An arginine reaching out from a loop gave a charged landmark to a site rich in leucine, alanine and phenylalanine. The site belonged to an HTH TetR-type domain-containing protein from Actinomycetes, the target of a 66-residue helical minibinder. All structures and outcomes described here were predicted by computer, and none was checked by experiment.

Target sequence: MTSRNAAATRQRILEHAQRQFAQHGYAAVTVKGVADAAGVSPNLITRYFGGKDGLFLAATQVEIPVADSFDGDRSALGSRLAASIVQRWFGAPGEDPLLALQRAAGERPEAAEALATFLDTNSLEPLHRYLRDSGLDDADARSRAAAIDAFVLGVSTRRRILRSELGDPADLQAWLSATIQRLADG

Starting binder: MSDDKMLMVLINVFLARNWIKHYAKSDDPEKREAARSSYEKALKTLRDNGLEEAAEELEELYRENS

This is the structural model for those sequences.
């Protein structure tokens, strides 16, 4: 099996695993069930991932959510952030590890800490720096960054935890874009 | 592995990856040490739970960023 063919097969297994873990939770998913869905031998899953637990960790791999969104003009920040958010929430199958932490944060202090640390370092601090570098004074940049951060987390809670209807992904993206842009503009 | 243990493994690895990517090459020695400490804790957690493939991936990430 060539390296390209092995990588494609690994990815197909991973995509099936992501859907099953997201739909049924960690406990209900089996290596055999994923193997059957992906059309492969269970031995191949053990070989690539070391078993169910390794498969789960791979399936919850963290993507860098917004780094590219801070490369460009502030007048289009809302559209860039909204596209990145919708891609992360709806573009890949499976469980988003940030969503798993968000669910756990109410009961587990270490999950709350992990989520807060991630959002501070990958979203809030870079957004604050971006807005300041775009010409805002420090206090104003901080206030707008905090507002955008809180808004996105609240929408994530409404749509992804509470499962409220906020439209299809395209409608949600347009609304996120417009609202984030208004917050960025003051 | 129990759901509680799996969540703790996920939390430790998630924190370590974030610290490594942001701070393993930091000019701030306290942040570099925190990244190293988080990495070592996560690596031990992975190996204690038999997750060797994930441990190797974390080692490669640390090597690439330190």
């Amino acid at each position: 099996m060539t390296s390209r063919n092995a990588a494609a097969t690994r990815q197909r297994i991973l995509e099936h695993a992501q859907r099953q873990f997201a739909q049924h939770g960690y406990a209900a998913v089996t290596v055999k069930g994923v193997a059957d869905a992906a059309g492969v031998s269970p031995n191949l899953i053990t070989r690539y991932f070391g078993g169910k637990d390794g498969l789960f960790l791979a399936a919850t791999q963290v993507e860098i959510p917004v780094a590219d969104s801070f490369d460009g003009d502030r007048s289009a920040l809302g559209s860039r952030l909204a596209a990145s958010i919708v891609q992360r929430w709806f573009g890949a199958p499976g469980e988003d590890p940030l969503l798993a932490l968000q669910r756990a944060a109410g009961e587990r202090p270490e999950a709350a800490e992990a989520l807060a640390t991630f959002l501070d370092t990958n979203s809030l601090e870079p957004l604050h720096r971006y807005l300041r570098d775009s010409g805002l004074d420090d206090a104003d940049a901080r206030s707008r960054a905090a507002a955008i951060d809180a808004f996105v987390l609240g929408v994530s809670t409404r749509r992804r935890i509470l499962r409220s209807e906020l439209g299809d992904p395209a409608d949600l993206q347009a609304w996120l874009s417009a609202t984030i842009q208004r917050l960025a503009d003051g | 592995m129990s759901d509680d243990k799996m969540l703790m493994v996920l939390i430790n690895v998630f924190l370590a990856r974030n610290w490594i990517k942001h701070y393993a090459k930091s000019d701030d020695p306290e942040k570099r040490e925190a990244a190293r400490s988080s990495y070592e804790k996560a690596l031990k957690t992975l190996r204690d739970n038999g997750l060797e493939e994930a441990a190797e991936e974390l080692e490669e990430l640390y090597r690439e960023n330190s």

The binder's first helix made most of the starting contacts. Salt bridges joined binder Asp4 to target Arg108 and binder Glu57 to target Arg10. All mutations were made in the binder.

## Design 1: positions 3, 14 and 51

For Asp3→Gly/Phe14→Tyr/Leu51→Pro, predicted binding worsened, and the starting design was retained. Phe14, in the first helix, had rested against target Pro97, Leu98, Leu101 and Phe118, and Leu51, in a loop, against target Asp53. The variant could not be placed reliably. A buried hydroxyl or a backbone disturbed by glycine or proline might have been responsible.

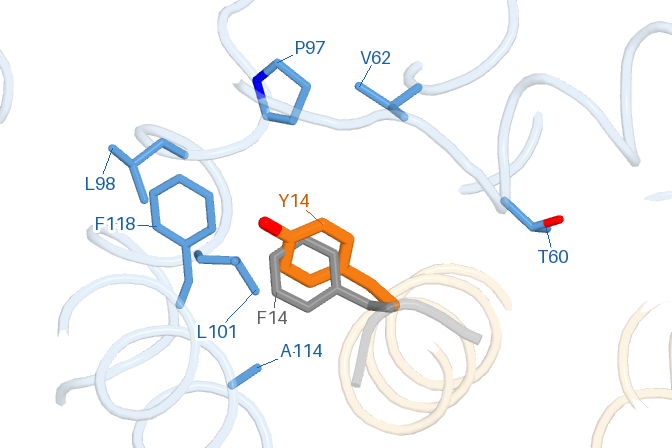
Phe14→Tyr near target Pro97, Leu101 and Phe118, with the old side chain gray, the new one orange and target residues blue. Only one of the repeated predictions is pictured each time, with dashes for its possible hydrogen bonds; a bond that most other predictions lack is treated as absent in the text.

## Design 2: position 3

The computed verdict on Asp3→Glu was improved binding, and the mutation was kept. Near the start of the first helix, aspartate had only grazed target Tyr26, whereas glutamate packed against it. The extra methylene probably supplied the reach while preserving the charge. Binder Met8 lost its contact with target Arg108.

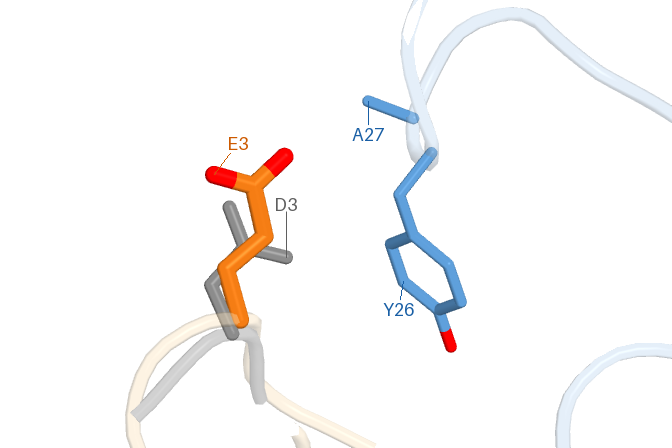
Asp3→Glu beside target Tyr26 and Ala27.

## Design 3: positions 10 and 11

Carrying Leu10→Trp/Ile11→Phe, the binder was predicted to bind more strongly than the best design so far, and both mutations went forward. Leu10, in the first helix, had leaned on target Thr60. Tryptophan spread across target Phe56, Leu57, Thr60, Pro97 and Leu101 and hydrogen-bonded to Thr60. Position 11 exchanged packing on target Glu110 and Ala111 for a faint contact with Ala114, and binder Val13 left target Leu57. The broad indole seemed suited to this mostly nonpolar patch, although neither mutation was tested alone.

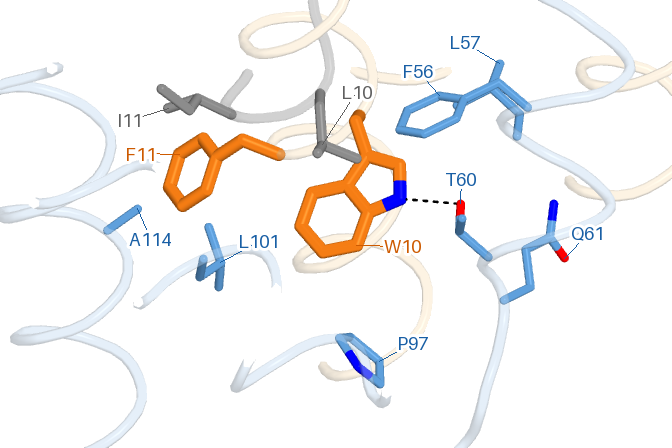
Leu10→Trp/Ile11→Phe with target Phe56, Thr60, Pro97, Leu101 and Ala114.

## Design 4: positions 10 and 11

The variant Trp10→Phe/Phe11→Pro had far lower predicted affinity than the best design so far and was dropped. No dependable model of the complex emerged. Phenylalanine could not offer tryptophan's hydrogen bond to target Thr60, but proline posed a more basic risk: lacking a backbone NH, it may have distorted the main binding helix.

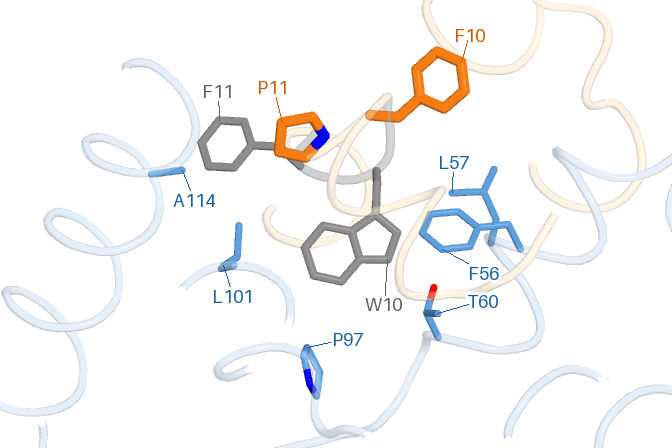
Trp10→Phe/Phe11→Pro laid onto the earlier pose, near target Phe56, Thr60, Leu101 and Ala114.

## Design 5: positions 18, 47 and 53

The predicted binding outlook for Asn18→Ser/Arg47→Lys/Glu53→Ile was strongly negative, and the set was discarded. Each mutation lay in a different helix. Asn18 had brushed target Phe118 and Asn122, Arg47 had lacked a consistent partner, and Glu53 had lain against target Phe49. With the variant's placement uncertain, the contacts did not explain the loss.

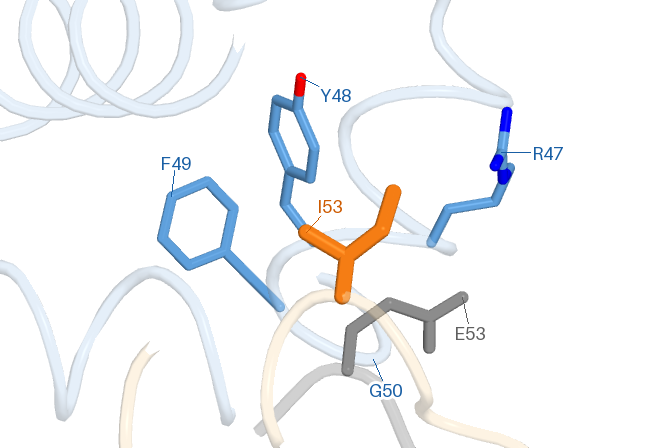
Glu53→Ile near target Arg47, Tyr48 and Phe49.

## Design 6: positions 7 and 9

With Leu7→Met/Val9→Ile in the binder, predicted binding improved, and both first-helix mutations were kept. Leu7 had skimmed target Arg108, whereas methionine settled against target Tyr26 and Phe56. Position 9 remained in marginal contact with target Leu57. A flexible, sulfur-containing side chain fits well against aromatic rings, making Met7 a plausible but unproven source of the gain.

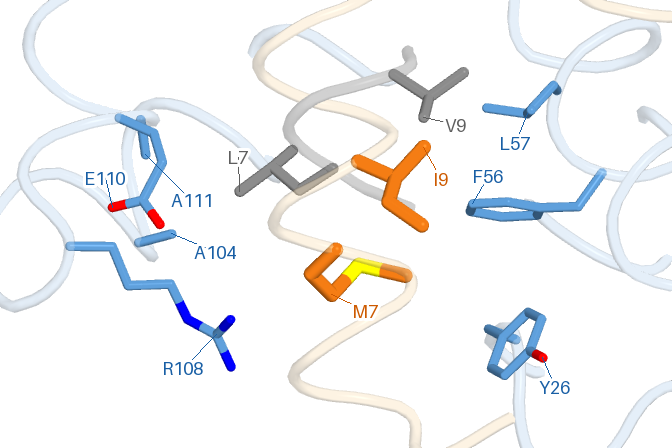
Leu7→Met/Val9→Ile with target Tyr26, Phe56, Leu57 and Arg108.

## Design 7: position 53

The verdict on Glu53→Ile alone was improved binding in the model, and it was carried forward. From the third helix, glutamate had contacted target Phe49, while isoleucine reached both Tyr48 and Phe49. A nonpolar group probably suited these rings better than a carboxylate. This mutation had been part of Design 5, showing how an unfavorable set can conceal a useful member.

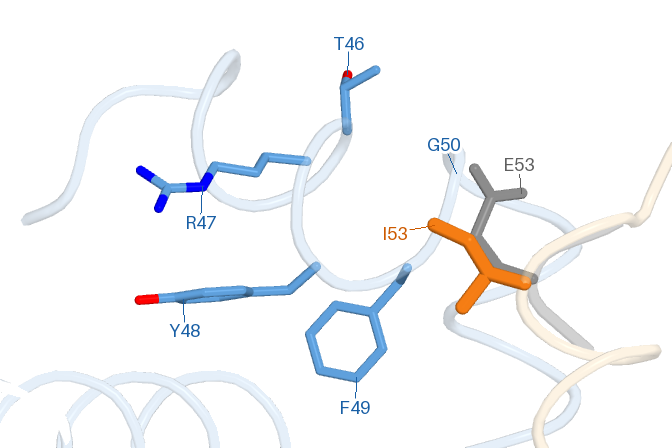
Glu53→Ile beside target Tyr48, Phe49 and Gly50.

## Design 8: position 14

Carrying Phe14→Ile, the binder formed a weaker predicted interaction than the best design so far, so phenylalanine stayed. Its ring had contacted target Val62, Leu101, Ala114 and Phe118. Isoleucine met target Val62, Ile64 and Pro97, and the binder shifted. Binder Asp4, Met7 and Met8 gained contacts, but Trp10 lost target Leu101, and Phe11 lost target Arg108 and Glu110. With these neighbors, the smaller, branched side chain apparently seated the helix less well.

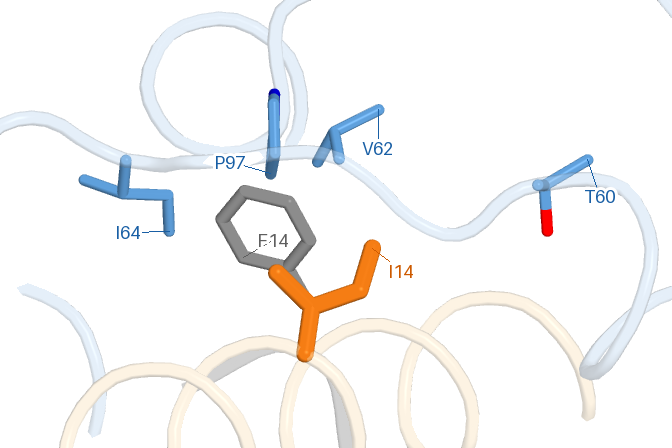
Phe14→Ile near target Val62, Ile64 and Pro97, with the old binder laid onto the new pose.

## Design 9: positions 14 and 54

For Phe14→Glu/Ala54→Glu, computed affinity was far lower, and neither mutation was kept. The model found no convincing bound arrangement. Phe14 had occupied the nonpolar patch around target Leu101 and Phe118, where burying a charge would probably be costly. Ala54 had only just reached target Leu57, and its replacement may also have contributed.

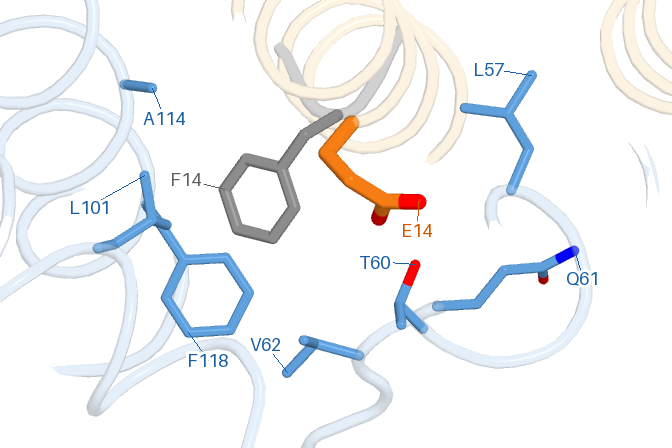
Phe14→Glu laid onto the earlier pose, among target Val62, Leu101, Ala114 and Phe118.

## Design 10: position 54

The predicted binding outlook for Ala54→Gln was neutral, and alanine was retained. In place of a glancing contact with target Leu57, glutamine extended from the third helix onto target Gly54 and Leu57 and hydrogen-bonded to the Phe49 backbone. Binder Trp10 and Val13 gained contacts with target Gln61, while binder Arg17 lost its own and Ile53 left target Tyr48. The gains and losses may have cancelled.

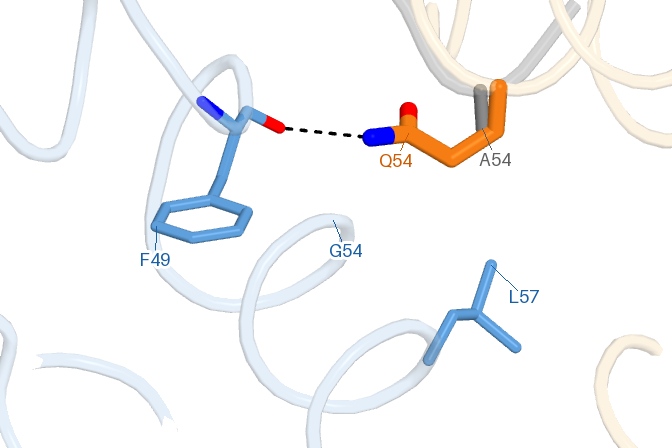
Ala54→Gln with target Phe49, Gly54 and Leu57.

## Design 11: position 18

With Asn18→Ser alone, predicted binding worsened, and the mutation was set aside. In the best design so far, this first-helix asparagine lay against target Phe118 and hydrogen-bonded to Thr121 and Asn122. Serine scarcely reached any of the three, suggesting that it was too short to sustain those bonds.

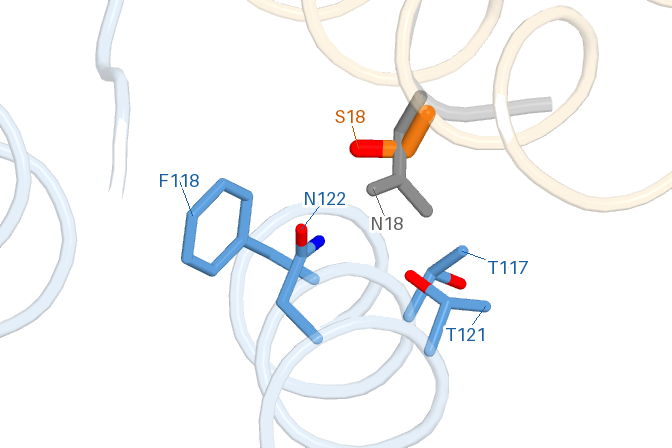
Asn18→Ser near target Phe118, Thr121 and Asn122.

## Design 12: positions 4, 18 and 19

The computed verdict on Asp4→Glu/Asn18→Ser/Trp19→Leu was improved binding, and all three went forward. Serine again gave up the hydrogen bonds, and position 4's salt bridge to target Arg108 faded to a light touch. Leu19, however, packed against target Thr117, which tryptophan had only grazed. Binder Met7, Met8 and Trp10 picked up contacts with target Tyr26, Glu110 and Ala100, respectively. Better packing along the first helix may have outweighed the polar losses, though no single mutation could be credited.

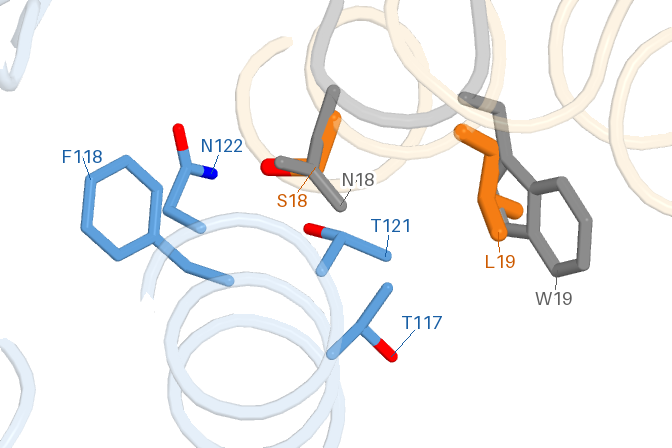
Asn18→Ser/Trp19→Leu with target Thr117, Phe118, Thr121 and Asn122.

## Design 13: positions 3, 4 and 51

Carrying Glu3→Pro/Glu4→Lys/Leu51→Ala, the binder was expected to bind far more weakly, and the set was rejected. Its position on the target was unresolved. The mutations removed side chains that had covered target Tyr26 and Asp53, and put a positive charge where Glu4 had approached target Arg108. Lost packing, repulsion or an altered helix start could each have mattered.

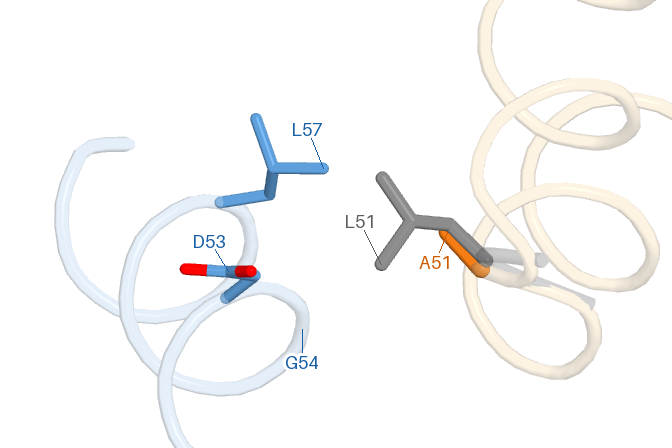
Leu51→Ala laid onto the earlier pose, near target Asp53, Gly54 and Leu57.

## Design 14: positions 18 and 23

The variant Ser18→Met/Tyr23→Arg had far lower modelled affinity and was dropped. Methionine packed against target Thr117 and Phe118, which serine had merely brushed. Tyr23 had rested on target Thr121 and Glu125 and hydrogen-bonded to the latter, whereas arginine made only faint contacts despite its complementary charge. Binder Trp10 also lost target Ala100, and Phe14 lost target Val62 and Leu98. Either removing the tyrosine or adding bulk at position 18 may have unsettled the first helix.

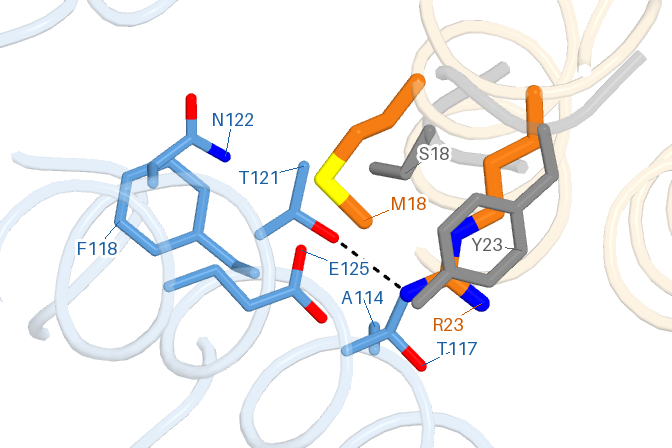
Ser18→Met/Tyr23→Arg with target Thr117, Phe118, Thr121 and Glu125.

## Design 15: position 10

For Trp10→Phe alone, the computed binding outlook was neutral, and tryptophan stayed. Phenylalanine held target Phe56, Thr60, Pro97 and Leu101 but lost Leu57, Ala100 and the Thr60 hydrogen bond. Binder Ile9 took up packing against target Leu57. Aromatic packing thus seemed more important than that hydrogen bond, pointing to proline as the likelier problem in Design 4.

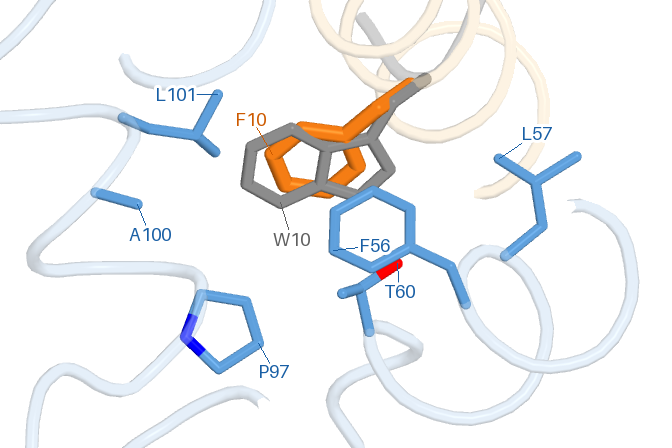
Trp10→Phe among target Phe56, Leu57, Thr60, Pro97 and Leu101.

## Design 16: positions 11 and 14

With Phe11→Tyr/Phe14→Ile in the binder, predicted binding improved, and both were kept. Position 11 retained target Leu101, Glu110 and Ala111 and exchanged Arg108 for Ala104. Position 14 retained target Val62 and Leu101 and exchanged Leu98 and Phe118 for Ala114. Binder Trp10 added a hydrogen bond to the backbone of target Thr60 but lost Ala100. Binder Ser18 settled onto target Thr117, while binder Lys21 lost a salt bridge to target Glu63.

Isoleucine had been unfavorable in Design 8. Positions 11 and 14 lay about one helical turn apart and may have fitted as a pair, although the mutations adopted in between could also have changed the setting.

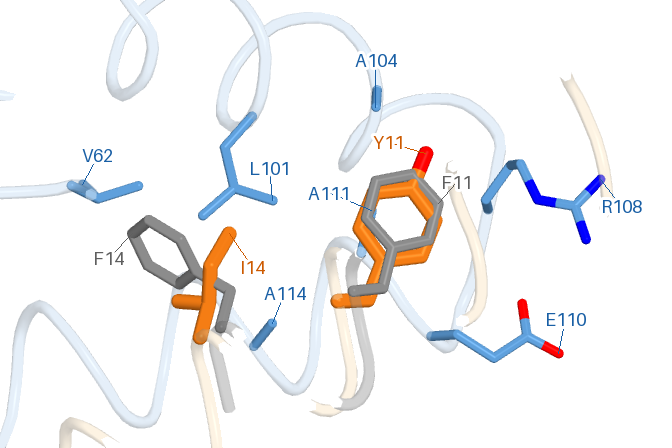
Phe11→Tyr/Phe14→Ile with target Val62, Leu101, Ala104, Glu110 and Ala114.

## What the predictions favored

Design 16 was the best overall, with a confidently modelled interface and far better predicted binding than the start.

Final binder: MSEEKMMMIWYNVILARSLIKHYAKSDDPEKREAARSSYEKALKTLRDNGLEIAAEELEELYRENS

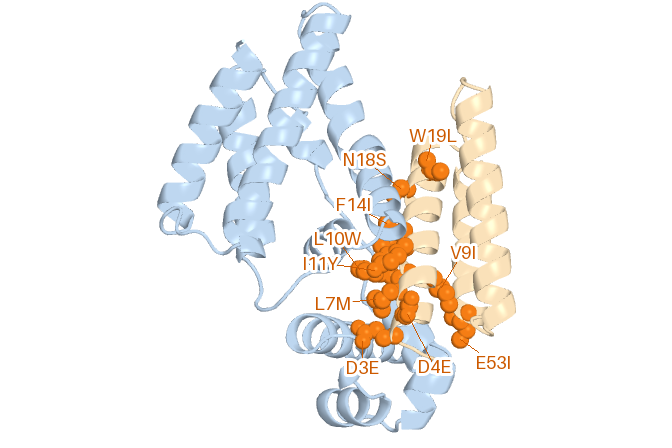
The final complex, with the target pale blue, the binder pale orange and side chains that differ from the start as orange spheres.

The predictions favored a largely nonpolar face on an unbroken first helix. At its center was an aromatic residue at binder position 10, either tryptophan or phenylalanine, against target Phe56, Thr60, Pro97 and Leu101. Binder Tyr11 and a hydrophobic residue at position 14 also met target Leu101, with the preferred shape at 14 depending on the surrounding sequence.

Toward one end of that helix, the favored design placed Glu3, Met6 and Met7 against target Tyr26, and an acid at position 4 formed a salt bridge with target Arg108. Toward the other, binder Leu15 and Leu19 covered target Thr117, while binder His22 and Tyr23 supplied hydrogen bonds to target Thr121, Asn122 and Glu125. In a direct comparison, position 18 preferred asparagine to serine, although serine was tolerated alongside other mutations. The third helix contributed Ile53 against target Phe49 and Glu57 opposite target Arg10.

The predictions argued against proline in the first helix, a charge at position 14, lysine at position 4 and replacement of Tyr23, though each of these was tested only in combination with other mutations.